# Worked Problems in Binding an RNA Methyltransferase

The target is an RNA methyltransferase from Desertihabitans, possibly one domain of the full protein. The binder is a minibinder of 87 residues.

Target sequence: MEELEDRVRATLAGHEDVREVRMFGYRCFMVGEKLRVGVGGAGGLLVRTGPERYQEALGWPGARPALMKDRPMPGWVDVDAATLGTVEALRRWVGLSLEQ

The site combines strand residues, among them Arg19, Arg22, Met23, Lys34, Leu35 and Arg48, with loop residues such as Phe24, Gly25, Glu33, Lys69 and Met73. It therefore offers greasy and aromatic surface, several positive charges and one acid, Glu33.

Starting binder: SKDEYYKAAAKLVDELESMLKKKPVEEFTAEELRRALELAYELKEVDEYIVENVLEDEEDKIVAALVGIRSVEKFIEEAERLLKEKQ

Predicted complex (target, then binder):
């Protein structure tokens, strides 16, 4: 079984200016010096949606507001790992993060 | 200003990562686990302060603090579990 961070890396393989930053078992994928997606914790995906596509993204399967101390962080969603089992689902989320 | 908090968070990350580069947390002694937990709780506190007090125009810094909180919460959970096993 391939780890989620390896799958994200593969999804980004065709993009320029990709950097990875590791923090305590969390891996942040930077593109264009902006954090686009983060992998870690319980195996979910943290996704930058930006303000304009935030409400749309919340309607996608597995999406929840990214919370800080029970407060939403508009422009960021958490995606359940259980909904990321296909290449298409992962590409959709990673692709969204890159449009911002 | 808030630069002091960002620097404090970075220092705590560096110390904790230095311990983790030497060996996996599963191999830490009880004393090492207690030290790592001390650093992790302090880092969480600093990152929580950053999130609560950072202006909107510093989004990347808010996100870094969010990632920091999530990373350290996961680490705390695992380190606490391991510490219980050694007591």
């Amino acid at each position: 079984m391939e780890e989620l961070e390896d799958r994200v890396r593969a999804t980004l393989a065709g993009h320029e200016d990709v950097r990875e930053v590791r923090m305590f078992g969390y891996r942040c994928f930077m593109v264009g010096e902006k954090l686009r997606v983060g992998v870690g914790g319980a195996g979910g995906l943290l996704v930058r949606t930006g303000p304009e596509r935030y409400q749309e993204a919340l309607g996608w399967p597995g999406a929840r507001p990214a919370l800080m101390k029970d407060r939403p962080m508009p422009g960021w969603v958490d995606v359940d790992a259980a909904t990321l089992g296909t290449v298409e689902a992962l590409r959709r989320w990673v692709g969204l993060s890159l449009e911002q | 200003s808030k630069d002091e908090y960002y620097k404090a968070a970075a220092k705590l990350v560096d110390e904790l990562e230095s311990m983790l580069k030497k060996k996996p947390v599963e191999e830490f002694t009880a004393e090492e686990l207690r030290r790592a937990l001390e650093l992790a709780y302090e880092l969480k506190e600093v990152d929580e302060y950053i999130v609560e007090n950072v202006l909107e125009d510093e989004e990347d810094k808010i996100v870094a603090a969010l990632v920091g909180i999530r990373s350290v919460e996961k680490f705390i959970e695992e380190a606490e579990r391991l510490l219980k096993e050694k007591q």

Structures and binding effects alike are computed here, not measured, and they may be wrong. Each variant is compared with the running best, the best design found up to that point.

## 1. S71N

Problem. Ser71 lies in helix 3 of the binder. The starting design has no reliable modelled pose, so the serine's contacts are unknown. What does the substitution S71N do?

Solution. It is expected to help greatly, and the variant becomes the running best. Asn71 now hydrogen-bonds to the backbone of the target's Phe24. A likely reason is that asparagine's longer amide side chain reaches a partner that serine would not.

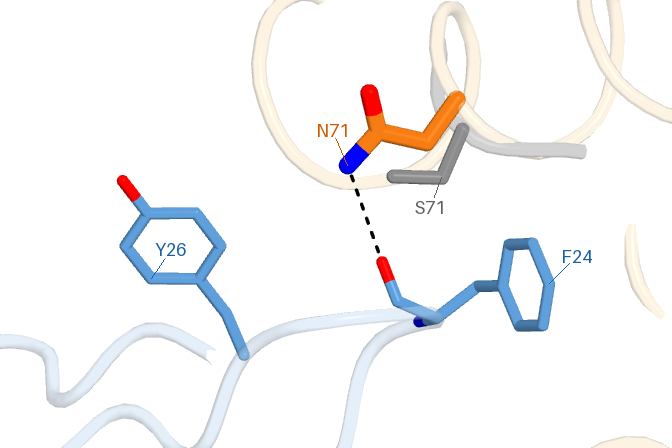
Close-up of S71N, with the old binder laid onto the new pose: old side chain gray, new one orange, target residues Phe24 and Tyr26 blue. Each close-up shows one of several predicted models, with close polar atoms joined by dashes; some don't hold up in repeat predictions, and the text doesn't count them.

## 2. L16Y, L20I and G68F

Problem. In binder helix 1, Leu16 and Leu20 both pack on the target's Phe24. In helix 3, Gly68 only grazes Met23 of the target. What happens when L16Y, L20I and G68F are made together?

Solution. The variant is predicted to destabilize the complex strongly, so the running best stands. No dependable pose remains from which to read new contacts. Extra bulk at positions 16 and 68 may be hard to accommodate, but the three substitutions cannot be judged separately.

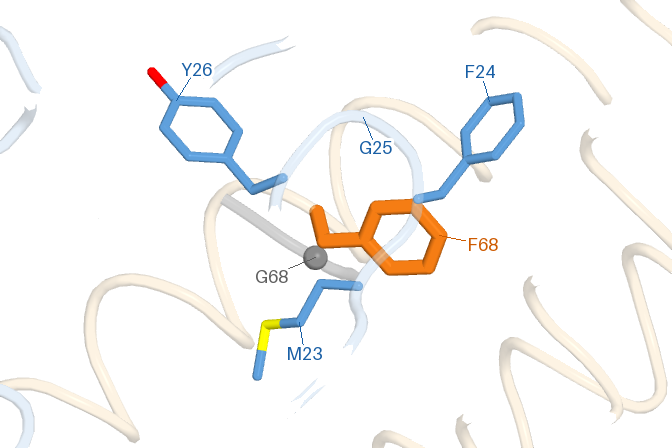
Close-up of G68F, with the variant laid onto the earlier design's pose, beside target residues Met23, Phe24, Gly25 and Tyr26.

## 3. K2L, Y6R and E17K

Problem. All three positions are in binder helix 1. Lys2 forms a salt bridge with the target's Glu33, and Tyr6 packs on Arg19 and Val21. Glu17 pairs with Arg22, packs on Phe24 and hydrogen-bonds to the backbone of Gly25. How does the combination K2L, Y6R and E17K fare?

Solution. It is expected to hurt severely, and the running best is kept. The model gives no trustworthy pose for the variant. Charge offers a probable reason: two new positive residues would face target arginines, while Lys2's match to Glu33 is gone. The share of each substitution is unknown.

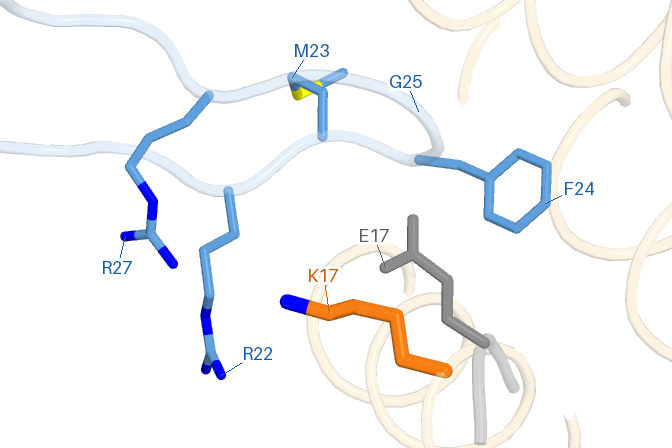
Close-up of E17K, beside target residues Arg22, Met23, Phe24, Gly25 and Arg27.

## 4. D14E

Problem. Asp14, in binder helix 1, forms a salt bridge with the target's Arg22. D14E keeps the negative charge and lengthens the side chain. Is the longer acid as good?

Solution. No: the variant is predicted to destabilize the complex, and the running best does not change. Glu14 makes only slight contact with Arg22, although the binder's Asn71 gains packing on Phe24. Since the charge is unchanged, side-chain length is the likely cause.

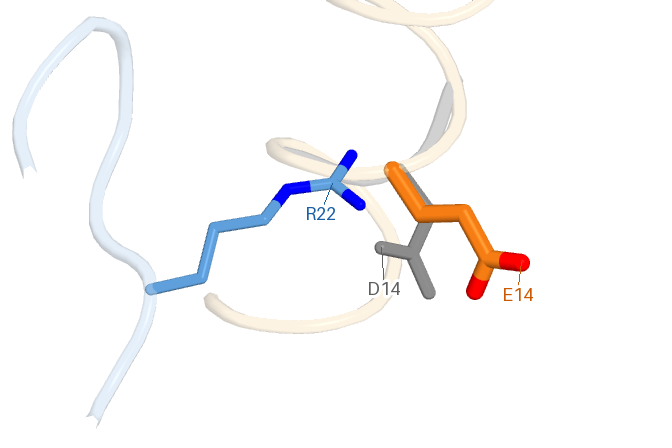
Close-up of D14E, with the old binder laid onto the new pose, beside the target's Arg22.

## 5. F75M

Problem. Phe75, in binder helix 3, packs on the target's Phe24. F75M exchanges an aromatic ring for a flexible, nonpolar chain. Does binding survive the exchange?

Solution. The variant is expected to hurt binding, so it is not carried forward. Yet Met75 still packs on Phe24, and Asn71 of the binder packs there too. The contacts do not explain the loss.

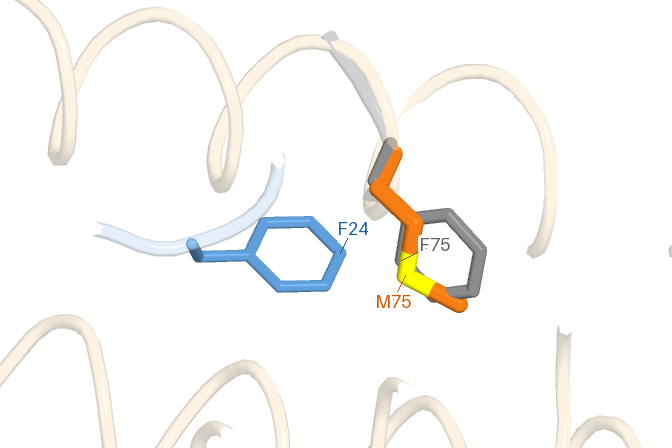
Close-up of F75M, with the old binder laid onto the new pose, beside the target's Phe24.

## 6. E17W

Problem. Glu17 of the running best keeps its three roles: a salt bridge with the target's Arg22, packing on Phe24 and a hydrogen bond to the backbone of Gly25. E17W places a large aromatic there, alone this time. Can it take over?

Solution. The substitution is predicted to destabilize the complex strongly, and the running best remains. Its pose is too uncertain to show what Trp17 touches. A neutral tryptophan cannot replace the salt bridge with Arg22, which probably contributes to the loss.

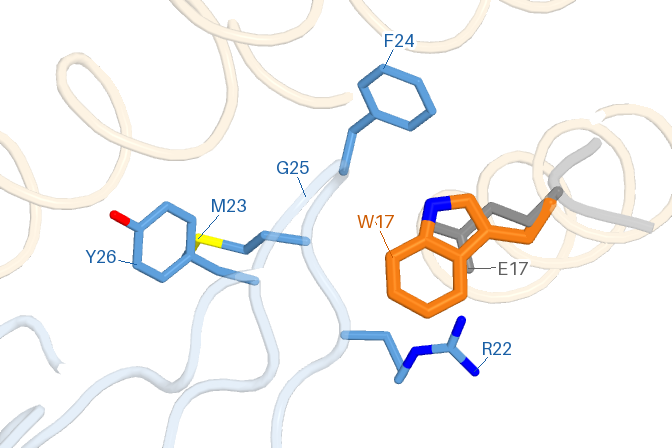
Close-up of E17W, beside target residues Arg22, Met23, Phe24, Gly25 and Tyr26.

## 7. V13F

Problem. Val13, in binder helix 1, packs against the target's Arg22, Met23 and Phe24. V13F offers a larger nonpolar side chain. Does more greasy surface mean better binding?

Solution. Not here: the variant is expected to hurt badly, and the running best holds. No reliable pose is left to inspect. Because phenylalanine is nonpolar like valine but much bigger, a lack of room is a reasonable suspicion.

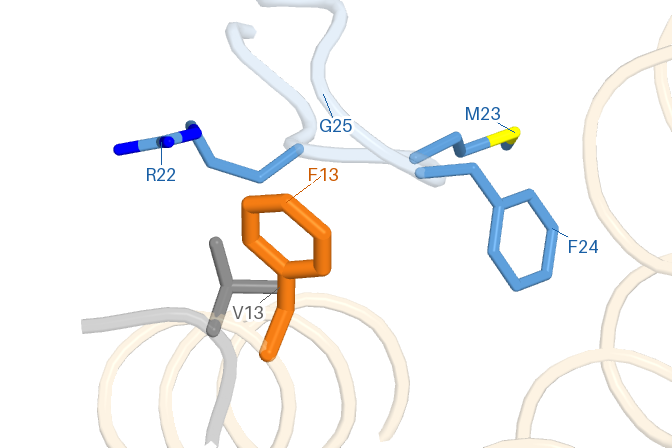
Close-up of V13F, beside target residues Arg22, Met23, Phe24 and Gly25.

## 8. E17Y

Problem. Glu17 of the binder still bridges to the target's Arg22, packs on Phe24 and hydrogen-bonds to Gly25's backbone. E17Y brings in an aromatic with a polar hydroxyl. Is that a workable compromise?

Solution. The variant is predicted to destabilize the complex, though less drastically than E17W, and the running best is unchanged. Again the pose is not dependable enough to assign contacts to Tyr17. Like tryptophan, tyrosine lacks the negative charge that suits Arg22, a likely part of the reason.

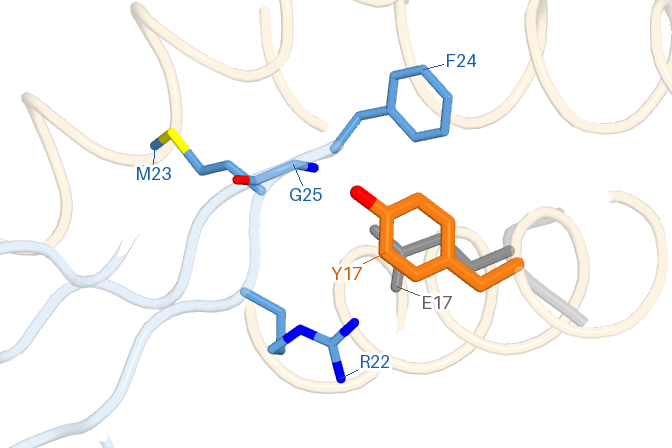
Close-up of E17Y, with the variant laid onto the earlier design's pose, beside target residues Arg22, Met23, Phe24 and Gly25.

## 9. D57E

Problem. Asp57 sits in a loop of the binder, where it packs on the target's Lys34 and forms a salt bridge with Arg48. D57E retains the charge on a longer side chain. What is the effect?

Solution. Essentially none is expected, and the running best stays in place. Glu57 has no lasting contact with the target. Elsewhere in the binder, Val63 packs on Met73, Arg70 pairs with the target's Asp78, and Asn71 packs on Phe24. These gains may offset the lost salt bridge.

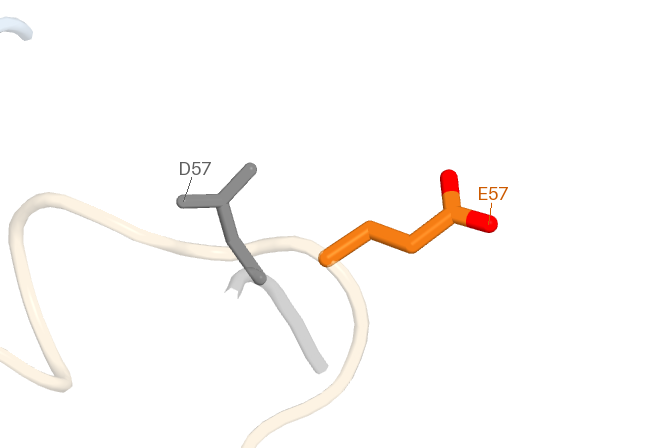
Close-up of D57E, with the old binder laid onto the new pose and no target residue close enough to be drawn.

## 10. L66D

Problem. Leu66, in binder helix 3, packs on the target's Met68 and Met73. L66D puts a charged side chain beside these two methionines. Is that a mistake or an opportunity?

Solution. The variant is expected to help greatly and becomes the running best, now carrying S71N and L66D. Asp66 still packs on Met68 and also hydrogen-bonds to the backbone of Lys69. Nearby, the binder's Glu59 and Ile62 pack on Met73, and Val63 on Met68. The new polar contact, unavailable to leucine, plausibly accounts for some of the gain.

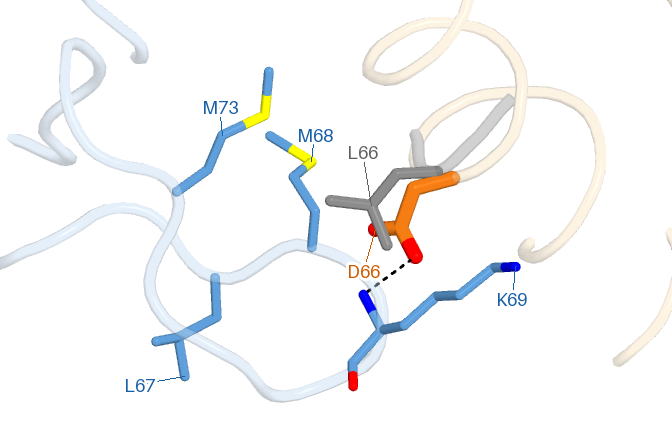
Close-up of L66D, beside target residues Leu67, Met68, Lys69 and Met73.

## 11. E59I

Problem. Glu59, in binder helix 3, forms a salt bridge with the target's Arg48, hydrogen-bonds to Trp76 and packs on Met73 and Trp76. E59I keeps bulk but removes charge. Is packing enough?

Solution. It seems not: the variant is predicted to destabilize the complex, and the running best is retained. Ile59 still packs on Met73 and Trp76. The binder's Asp47 gains packing on Met23, while Asp57 loses its packing on Lys34. Isoleucine cannot form the polar contacts with Arg48 and Trp76, which probably matters most.

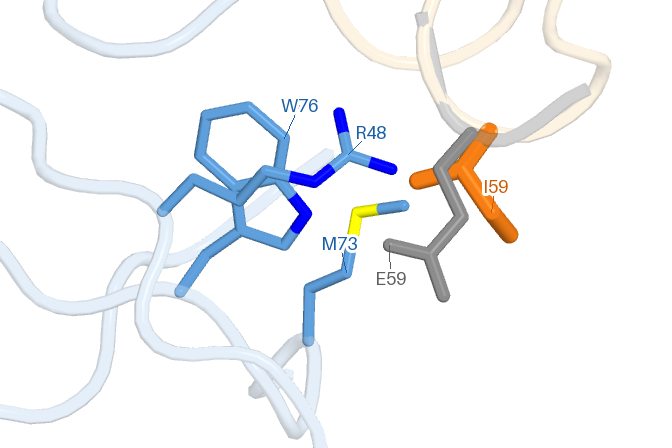
Close-up of E59I, beside target residues Arg48, Met73 and Trp76.

## 12. D57V

Problem. The binder's loop residue Asp57 again packs on the target's Lys34 and pairs with Arg48. D57V removes its charge altogether. What does this cost?

Solution. The cost is expected to be severe, and the running best stands. Val57 makes no stable contact with the target. Binder residues Leu43 and Asn71 gain packing on Phe24, and Arg70 a hydrogen bond to Leu67's backbone. However, helix 1 loses Lys2's salt bridge with Glu33, Asp3's with Arg19, and Tyr6's packing on Arg19. The wide loss of charge pairing is a likely cause.

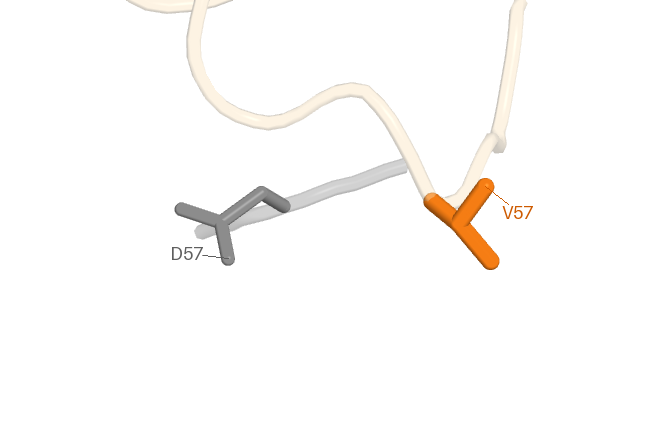
Close-up of D57V, with the old binder laid onto the new pose and no target residue close enough to be drawn.

## 13. I62G, V63I and D66L

Problem. These binder residues share helix 3. Ile62 packs on the target's Met73; Val63 packs on Met68, Met73 and Trp76; Asp66 packs on Met68 and hydrogen-bonds to Lys69's backbone. What do I62G, V63I and D66L do together?

Solution. They are predicted to destabilize the complex strongly, leaving the running best as it was. Gly62 only brushes Met68 and Met73, Ile63 packs on Leu46 and Trp76, and Leu66 packs on Leu67, Met68 and Met73. Binder residue Leu55 loses Met30, and Glu59 loses Met73 and its hydrogen bond to Trp76. Losing Ile62's side chain and Asp66's polar group may both contribute, but their effects are not separated.

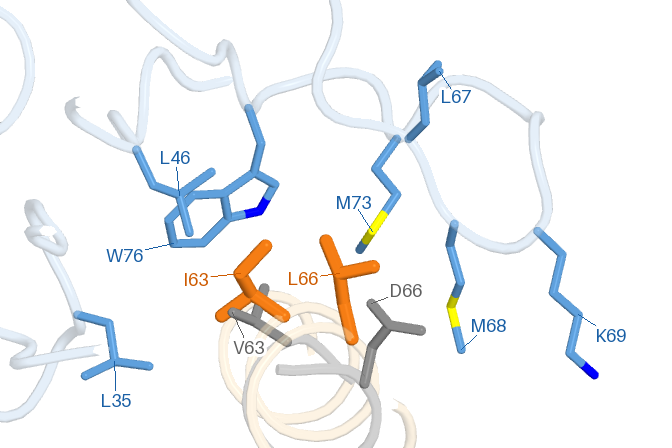
Close-up of V63I and D66L, beside target residues Leu35, Leu46, Leu67, Met68, Lys69, Met73 and Trp76.

## 14. F75M

Problem. F75M returns, now in a running best that carries L66D. The binder's Phe75 packs on the target's Phe24, as before. Is the result the same in this new setting?

Solution. This time binding is expected to be about equal, so the running best does not change. Met75 packs on Phe24 just as Phe75 does. Both side chains are large and nonpolar, which may be why either serves here.

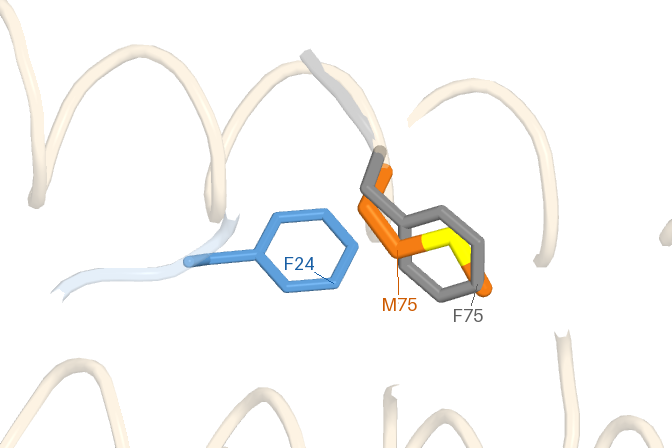
Close-up of F75M, beside the target's Phe24.

## 15. E59D, D60H and A64Y

Problem. All three positions are in binder helix 3. Glu59 bridges to the target's Arg48, hydrogen-bonds to Trp76 and packs on Met73 and Trp76. Asp60 packs on Lys34 and Leu35, hydrogen-bonds to Leu35's backbone and pairs with Arg48. Ala64 packs on Met23. What does the set E59D, D60H and A64Y achieve?

Solution. The variant is expected to help and becomes the running best. Asp59 keeps the polar contacts and Trp76 but not Met73; His60 packs on Cys28, Met30 and Leu35; Tyr64 stays on Met23. Binder residue Asp57 gains a hydrogen bond to Leu35's backbone. Val63 trades Met73 and Trp76 for Leu35 and Leu46, and Leu55 leaves Met30. Larger side chains at 60 and 64 may cover more nonpolar surface, though no single substitution can be credited.

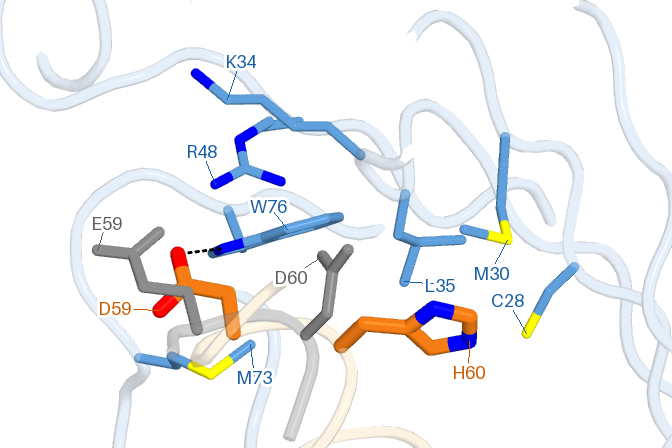
Close-up of D60H and E59D, beside target residues Cys28, Met30, Lys34, Leu35, Arg48, Met73 and Trp76.

## 16. E17L, L43Q and N71D

Problem. In the binder, Glu17 (helix 1) still pairs with the target's Arg22, packs on Phe24 and hydrogen-bonds to Gly25's backbone. Leu43 (helix 2) lightly touches Phe24, while Asn71 (helix 3) packs on it and hydrogen-bonds to its backbone. How do E17L, L43Q and N71D perform together?

Solution. The variant is predicted to destabilize the complex strongly and is not adopted. Leu17 keeps only the packing on Phe24, Gln43 has no stable contact, and Asp71 scarcely meets Phe24. The binder's Asp59 does gain packing on Met73. Lost polar contacts at 17 and 71 are the probable reason, with their shares unresolved.

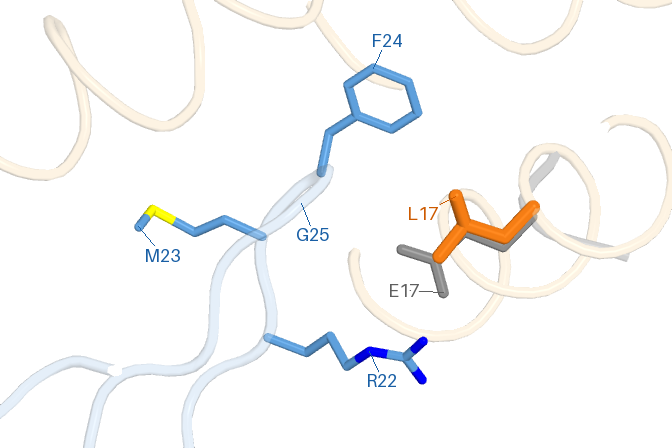
Close-up of E17L, beside target residues Arg22, Met23, Phe24 and Gly25.

## The final design

The overall best is the variant from problem 15, carrying S71N, L66D, E59D, D60H and A64Y. It is predicted to bind far better than the starting design, through a confidently modelled interface.

Final binder: SKDEYYKAAAKLVDELESMLKKKPVEEFTAEELRRALELAYELKEVDEYIVENVLEDEDHKIVYADVGIRNVEKFIEEAERLLKEKQ

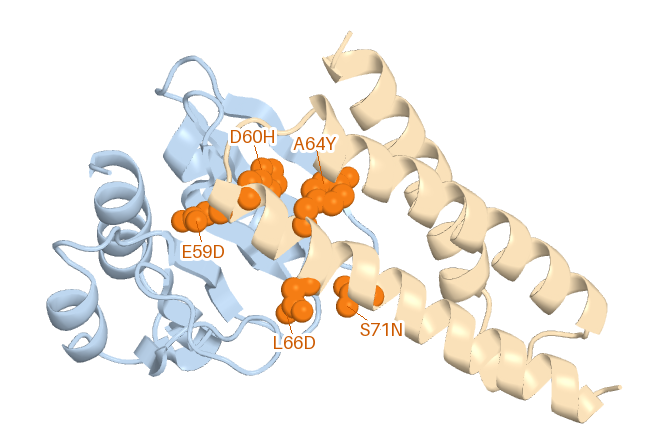
The whole final complex, with the target pale blue, the binder pale orange and the side chains that differ from the start shown as orange spheres.

## What this target wants from a binder

The predictions favor a nonpolar cluster around the target's Phe24, ringed by acids that meet its arginines. In the binder, Val13, Leu16, Leu20, Val72 and Phe75 supply the cluster. Size matters at 13, where phenylalanine is expected to hurt badly. Position 75 is more tolerant: methionine looks worse in one background and equal in another.

Position 17 favors glutamate, which serves Arg22, Phe24 and Gly25 together. Tryptophan and tyrosine each fail there alone; lysine and leucine appear only in failed combinations. Position 14 favors aspartate over the longer glutamate. Position 71 favors asparagine over serine, while aspartate there is tested only alongside other changes.

On the other side of the site, position 66 favors aspartate over leucine for its contact with Lys69's backbone. Position 59 wants an acid for Arg48 and Trp76, since isoleucine packs but is predicted to bind less well. Position 57 also favors an acid: glutamate does about as well as aspartate, but valine is much worse. His60 and Tyr64 belong to a helpful set, so their separate value is open. Ile62 and Val63 supply nonpolar packing near Met68, though their replacements were never tested alone.

At the edge, Lys2 suits the target's Glu33, and Asp3 suits Arg19. The binder's Glu56 sits near Glu33 with the same charge, an untested weak point. Above all, the predictions advise against giving up acids that face arginines, or adding bulk where Val13 already fits.